# Side-chain swaps in a minibinder against thioredoxin

The target was a thioredoxin from Pentapetalae.

Target sequence: MQKKKTAEEIQELVRGERTVPLILDFYATWCGPCILMAQELEMLAVEYERNAMIVKVDTDDEYEFARDMQVRGLPTLFFISPDPSKDAIRTEGLIPIEMMRDILNNDM

Starting binder sequence: MEEEAKRFFRRIAELAKEDPERAKREFEEWRASFRRRSGLNIAELEVLAKEAGLDLKVFYKLMISALRALQSQ

A model of the two together, with the target as the first chain:
Amino acid sequence: MQKKKTAEEIQELVRGERTVPLILDFYATWCGPCILMAQELEMLAVEYERNAMIVKVDTDDEYEFARDMQVRGLPTLFFISPDPSKDAIRTEGLIPIEMMRDILNNDM
Amino acid sequence: MEEEAKRFFRRIAELAKEDPERAKREFEEWRASFRRRSGLNIAELEVLAKEAGLDLKVFYKLMISALRALQSQ
């Protein structure tokens, strides 16, 4: 089960050494499409239990962090590779779970 | 807007077989223009790509490339 984290906790995860990809889900409780994305991310979390970290960011609680990351539409996902030489992938709006699988399997 | 997307995806399906690099550039250019006009999210575009006969593995590769190109600008 993925848990929301503070900006400081997330920054430590990004700076730290990981062996698995990190997915950040920027959401808000009033955002209808965010609810649908959360359902897909729950399925993904089970599938990738030891092969990806999925972290939720409540944009009402962490509004400065969301602004610093230039989050404008919700939901916004960041896929962050454990390899620092690879650029993060940023998506806005609903994306299909199969695309998330393709990113995790082939682009991290 | 949906028919425009499906027509484009049918073209991309053929172009990707013949000239993958051109398909990549045309998809990136189309995606940039279409995003502003349509309001369709990627999940909705996937449905249209599938209906148009575009291989979804090809769709994902092209979409990821387009997302990365946008980030570089």

All structures and outcomes below were computed by a model, and none has been verified in the laboratory.

## 1. Y60I+I64V

The paired swap Y60I+I64V came out far behind the starting design in the prediction. In the binder's fourth helix, Tyr60 had rested against target Glu98, Met99 and Asp102, and Ile64 against target Ile103 and Asp107. With both side chains smaller, the model could not place the binder reliably. Lost bulk was a plausible cause, though neither swap could be blamed individually. The starting design remained the current lead.

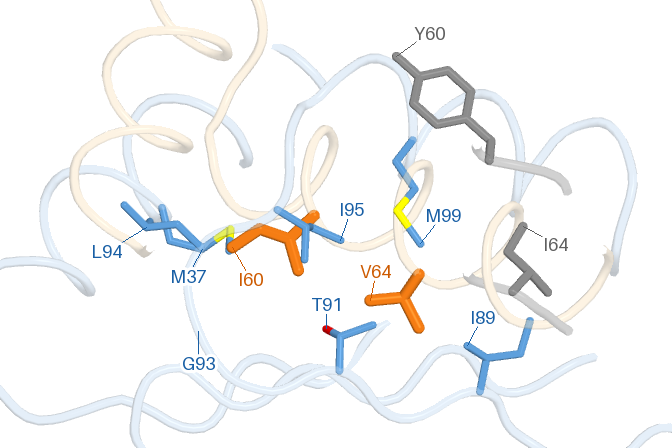
Y60I+I64V is overlaid on the earlier pose, with old side chains in gray, new ones in orange and target residues, including Ile89, Ile95 and Met99, in blue. Only one of the repeated predictions is pictured each time, with dashes for its possible hydrogen bonds; the text counts only contacts that most of the models share.

## 2. A69I+L70R

A69I+L70R ranked better and became the current lead. Neither original residue, in the binder's C-terminal loop, had made steady contact with the target. Ile69 now lay against target Phe78, Ala88 and Arg90 and formed a backbone hydrogen bond with Ala88, whereas Arg70 only grazed target Asp87.

Nearby, binder Leu67 gained a backbone hydrogen bond with target Arg90 as binder Gln71 lost its bond there. Binder Ile64 and Arg68 also reached target Ile89 and Asp87, respectively. The loop appeared to have settled along the target's strand, probably helped by the hydrophobic isoleucine, although the two swaps were not tested separately.

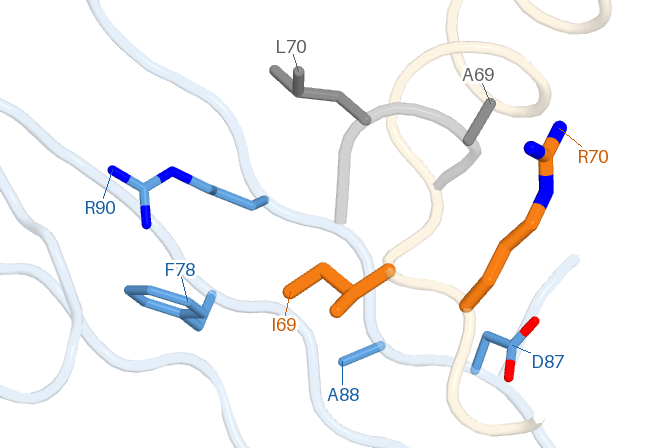
A69I+L70R is shown near target Phe78, Asp87, Ala88 and Arg90, with the old binder overlaid on the new pose.

## 3. I42S

The calculation strongly disfavored I42S, and it was dropped. In the binder's third helix, Ile42 had touched target Thr91, Ile95 and Met99. Serine kept the backbone hydrogen bond to target Leu94 and the contact with Ile95, but no longer reached the other two. A small polar group was evidently a poor cover for this largely hydrophobic patch.

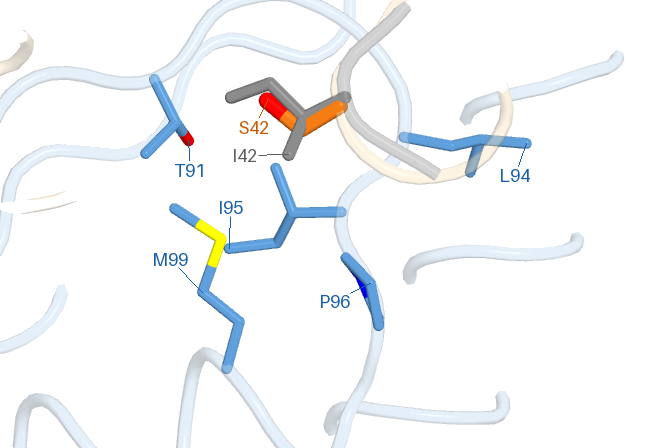
I42S is shown with target Thr91, Leu94, Ile95, Pro96 and Met99.

## 4. N41T+I69A

N41T+I69A was predicted to impair binding severely and was not kept. Binder Asn41, in the loop before the third helix, had lain against target Gly93 and Leu94, while threonine merely brushed Leu94. Returning binder position 69 to alanine removed its steady contacts, including the backbone bond to target Ala88.

The backbone bonds from binder Ile42 to target Leu94 and from binder Leu67 to target Arg90 also disappeared. New hydrogen bonds from binder Arg68 and Gln71 apparently did not compensate. Two regions were disturbed at once, so each swap's share remained unknown.

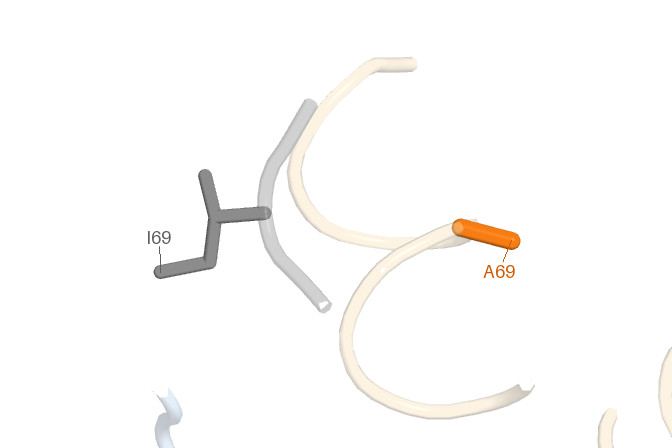
The I69A swap is shown with the old binder overlaid on the new pose and no target residue near enough to draw.

## 5. R35V

R35V left the ranking essentially unchanged, and the current lead kept arginine. In the binder's second helix, Arg35 had formed a salt bridge with target Glu92, whereas valine made no lasting contact. The ion pair therefore seemed to contribute little, as is common when water competes for both charges.

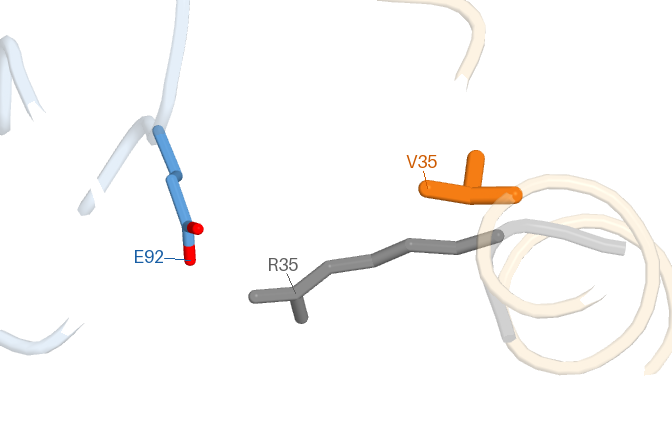
R35V is shown beside target Glu92.

## 6. Y60T

Y60T ranked far worse than the current lead and was discarded. Threonine still met target Met99 and Asp102 but lost tyrosine's contact with Glu98. Binder Phe59 and Ile64 picked up contacts with Met99, while Ile64 lost target Ile89. This single swap suggested that the broad aromatic ring covered the target's helix in a way a short side chain could not, consistent with step 1.

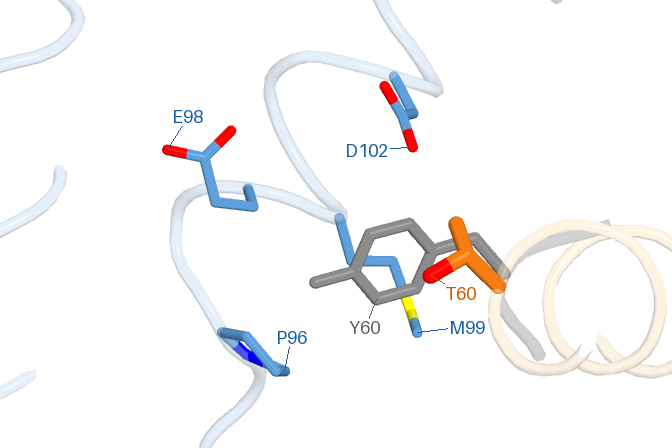
Y60T is shown with target Pro96, Glu98, Met99 and Asp102.

## 7. A43N+I64F

A43N+I64F was expected to hurt considerably and was set aside. Binder Ala43, in the third helix, had sat against target Leu94, Ile95 and Pro96, with a backbone hydrogen bond to Leu94. Binder Ile64 had contacted target Ile89, Ile103 and Asp107. The variant yielded no dependable binding arrangement. A polar amide on a hydrophobic surface or crowding by the phenyl ring could each have been responsible.

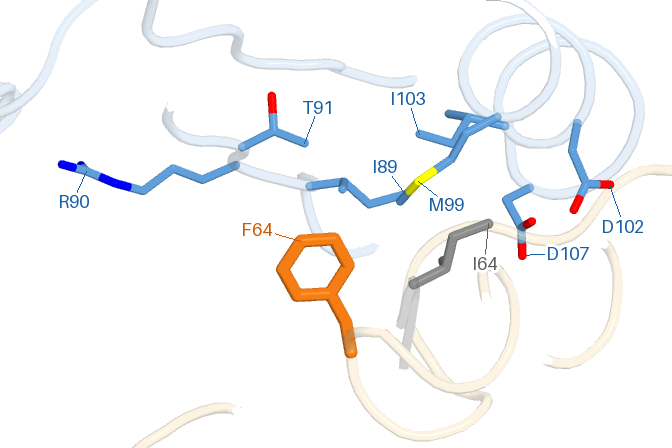
The I64F swap is overlaid on the earlier pose near target Ile89, Met99, Ile103 and Asp107.

## 8. L67I

L67I fell far behind in the prediction and was not carried forward. At the end of the binder's fourth helix, Leu67 had made a backbone hydrogen bond with target Arg90. Isoleucine touched target Ile89 but lacked that bond. Because the two residues are isomers, shape was the likely issue: branching next to the backbone may have shifted the main chain out of register with the target's strand.

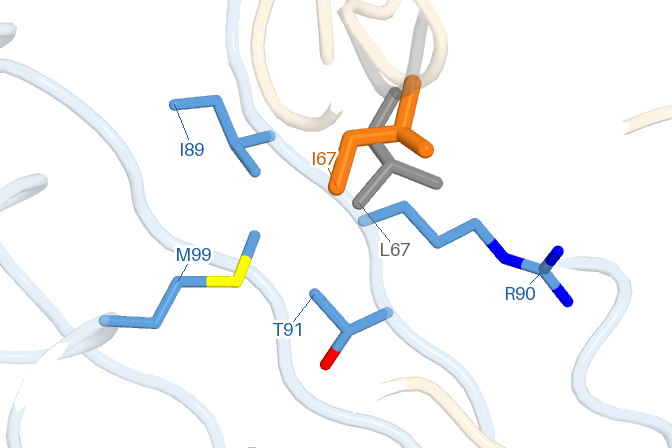
L67I is shown with target Ile89, Arg90, Thr91 and Met99.

## 9. M63Q

M63Q was heavily disfavored by the calculation, so the current lead stood. Binder Met63, in the fourth helix, had nestled against target Met99, which glutamine scarcely reached. The two side chains are similar in length, so the polar amide was probably a poor partner for the target's nonpolar methionine.

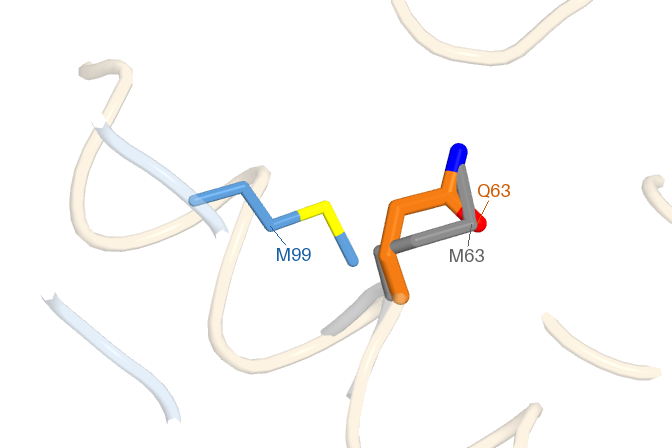
M63Q is shown next to target Met99.

## 10. M63F

M63F also ranked much worse and was dropped. The contact between binder Met63 and target Met99 gave way to a complex that the model could not position with confidence. Together with step 9, this implied that hydrophobicity alone was insufficient and that the site suited a slim, flexible, nonpolar chain better than a rigid ring.

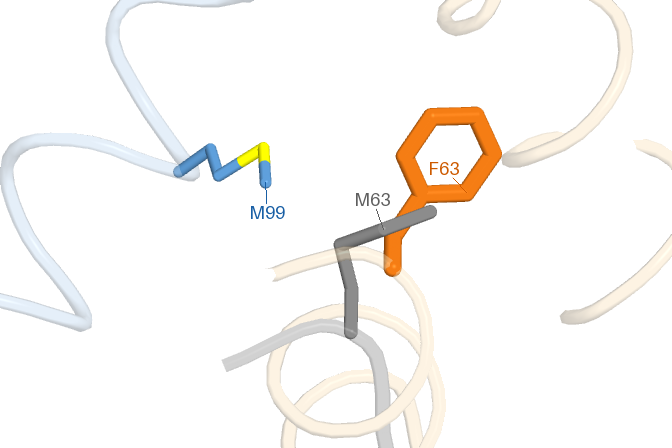
M63F is shown next to target Met99.

## 11. Q71F

Q71F was predicted to improve binding, and the variant became the current lead. In the binder's C-terminal loop, Gln71 had only skimmed target Pro84, Lys86, Asp87 and Ala88. Phenylalanine instead settled among target Val14, Met69, Phe78, Ile80 and Ala88. The gain most likely came from burying a nonpolar side chain in a hydrophobic pocket that glutamine had left unused.

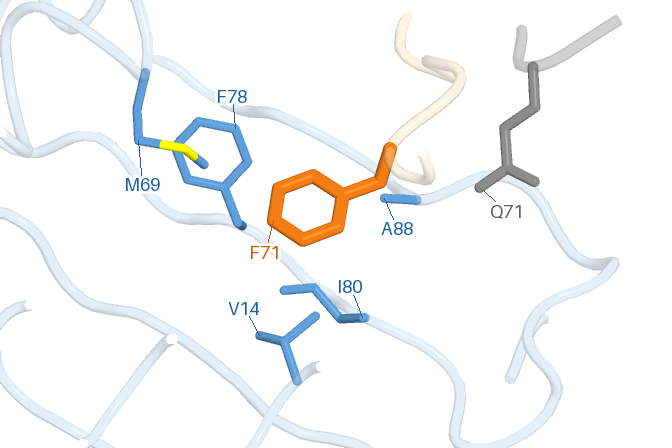
Q71F is shown among target Val14, Met69, Phe78, Ile80 and Ala88, with the old binder overlaid on the new pose.

## 12. A43V+Y60W

A43V+Y60W came out behind in the prediction and was not adopted. Binder Trp60 touched the same target residues as tyrosine. Binder Val43 still met target Leu94, Ile95 and Pro96 but lost the backbone hydrogen bond to Leu94. Binder Asn41 let go of target Gly93 and Leu94, and binder Ile42 traded target Thr91 for Pro96. These changes suggested a small shift of the third helix, but did not reveal which swap caused the decline.

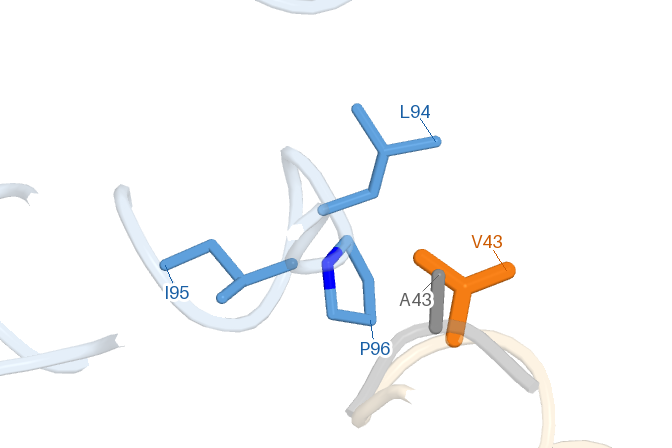
The A43V swap is shown with target Leu94, Ile95 and Pro96.

## 13. Q73M

The calculation favored Q73M, making this variant the current lead. Gln73, the binder's last residue, had had no steady partner. Methionine reached target Gln11, Val14, Phe65 and Met69, adjoining the pocket occupied by binder Phe71. Its flexible nonpolar chain appeared to extend the hydrophobic interface and anchor an otherwise loose terminus.

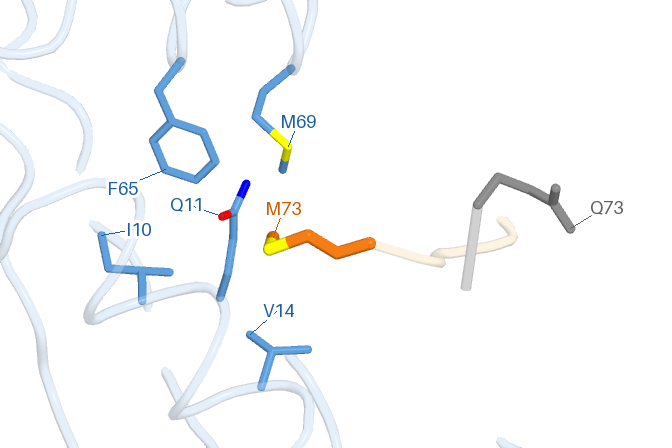
Q73M is shown with target Ile10, Gln11, Val14, Phe65 and Met69, with the old binder overlaid on the new pose.

## 14. F71V

F71V ranked about level with the current lead, which retained phenylalanine. Valine kept target Phe78 and Ala88 but lost Val14, Met69 and Ile80, and binder Ile69 also lost target Phe78. The contacts did not explain why this cost so little. Possibly a smaller hydrophobic residue sufficed once binder Met73 was covering target Val14 and Met69.

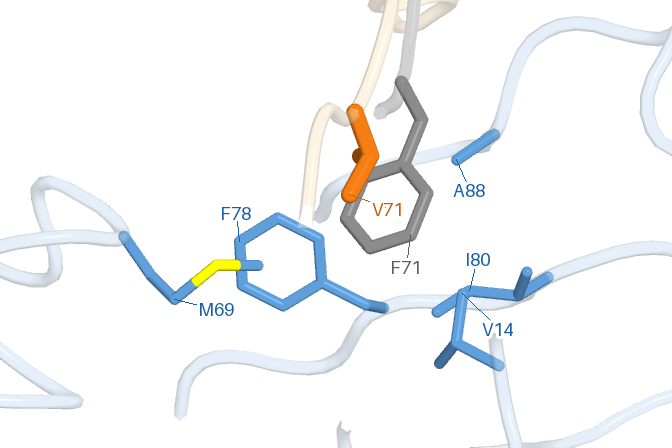
F71V is shown with target Val14, Met69, Phe78, Ile80 and Ala88.

## 15. I64M

I64M was expected to hurt binding and was not kept. Methionine touched target Ile89, Ile103 and Asp107 just as isoleucine had, and the only loss lay elsewhere, between binder Ile42 and target Met99. The contacts thus offered little explanation. Isoleucine's compact, branched shape may simply have fitted best, which would agree with the valine and phenylalanine variants, although each of those carried a second swap.

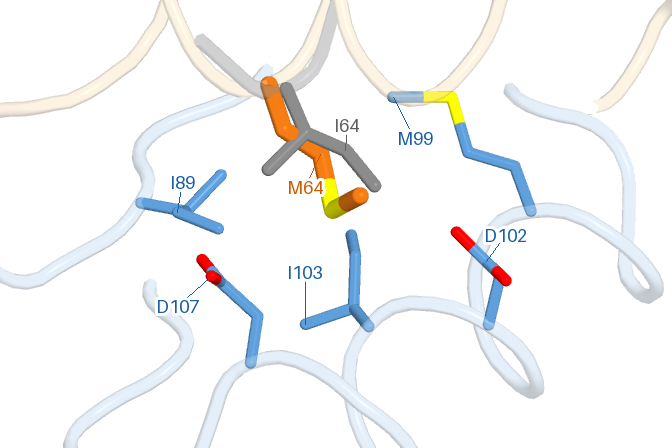
I64M is shown with target Ile89, Met99, Asp102, Ile103 and Asp107.

## 16. A43M

A43M made no appreciable difference to the prediction, and alanine was retained. Methionine still lay against target Leu94, Ile95 and Pro96, but the backbone bonds from binder positions 42 and 43 to Leu94 were lost, as were binder Asn41's contacts. Binder Ile64 gained target Met99. The added nonpolar surface may have offset these losses. The result also showed that losing the backbone bond at position 43 need not explain the decline in step 12.

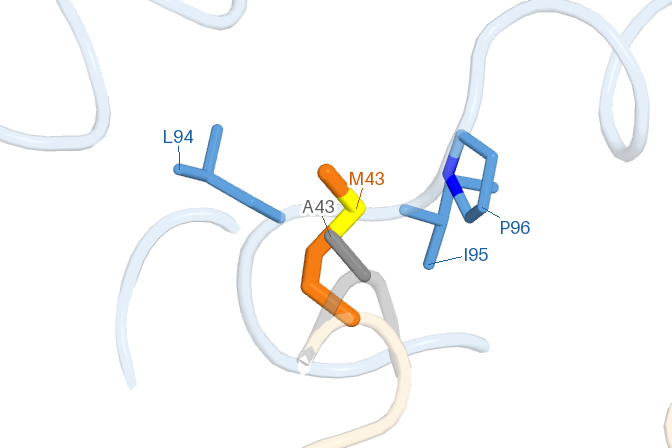
A43M is shown with target Leu94, Ile95 and Pro96.

## The final design and the target's preferences

The best design was that of step 13, which carried A69I+L70R+Q71F+Q73M. It ranked far better than the starting design, with a confidently predicted interface.

Final binder sequence: MEEEAKRFFRRIAELAKEDPERAKREFEEWRASFRRRSGLNIAELEVLAKEAGLDLKVFYKLMISALRIRFSM

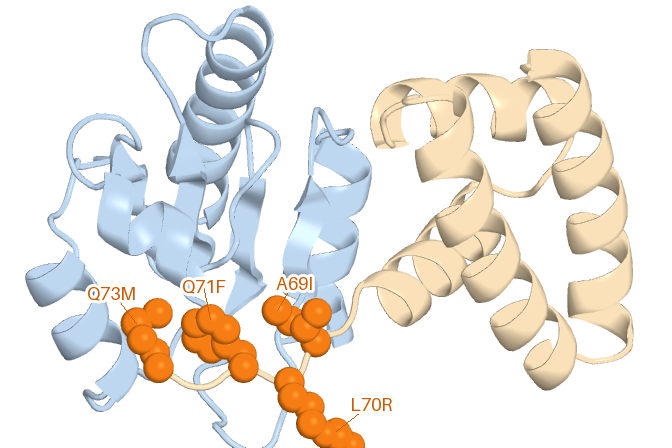
The final complex is shown with the target in pale blue, the binder in pale orange and the side chains that differ from the start as orange spheres.

The predictions favored hydrophobic coverage of two regions of the target. The first, around target Leu94, Ile95, Met99 and Ile103, was served by the binder's helices. It preferred a sizable aliphatic residue at binder position 42, an aromatic ring at 60, a flexible methionine at 63 and isoleucine at 64. Binder position 43 accepted alanine or methionine.

The second region, around target Val14, Phe65, Met69, Phe78 and Ala88, was served by the binder's C-terminal loop, where all the retained swaps lay. Here the calculation favored isoleucine at binder position 69 (introduced together with Arg70), a nonpolar residue at 71 and methionine at 73. Backbone hydrogen bonds from binder Leu67 and Ile69 to target Arg90 and Ala88 linked the two regions.

The predictions argued against small or polar replacements at binder positions 42 and 60, an amide or a rigid ring at 63, methionine at 64 and isoleucine at 67. The salt bridge from binder Arg35 to target Glu92 appeared dispensable, so well-fitted nonpolar side chains and backbone pairing were expected to matter more than that charge pair.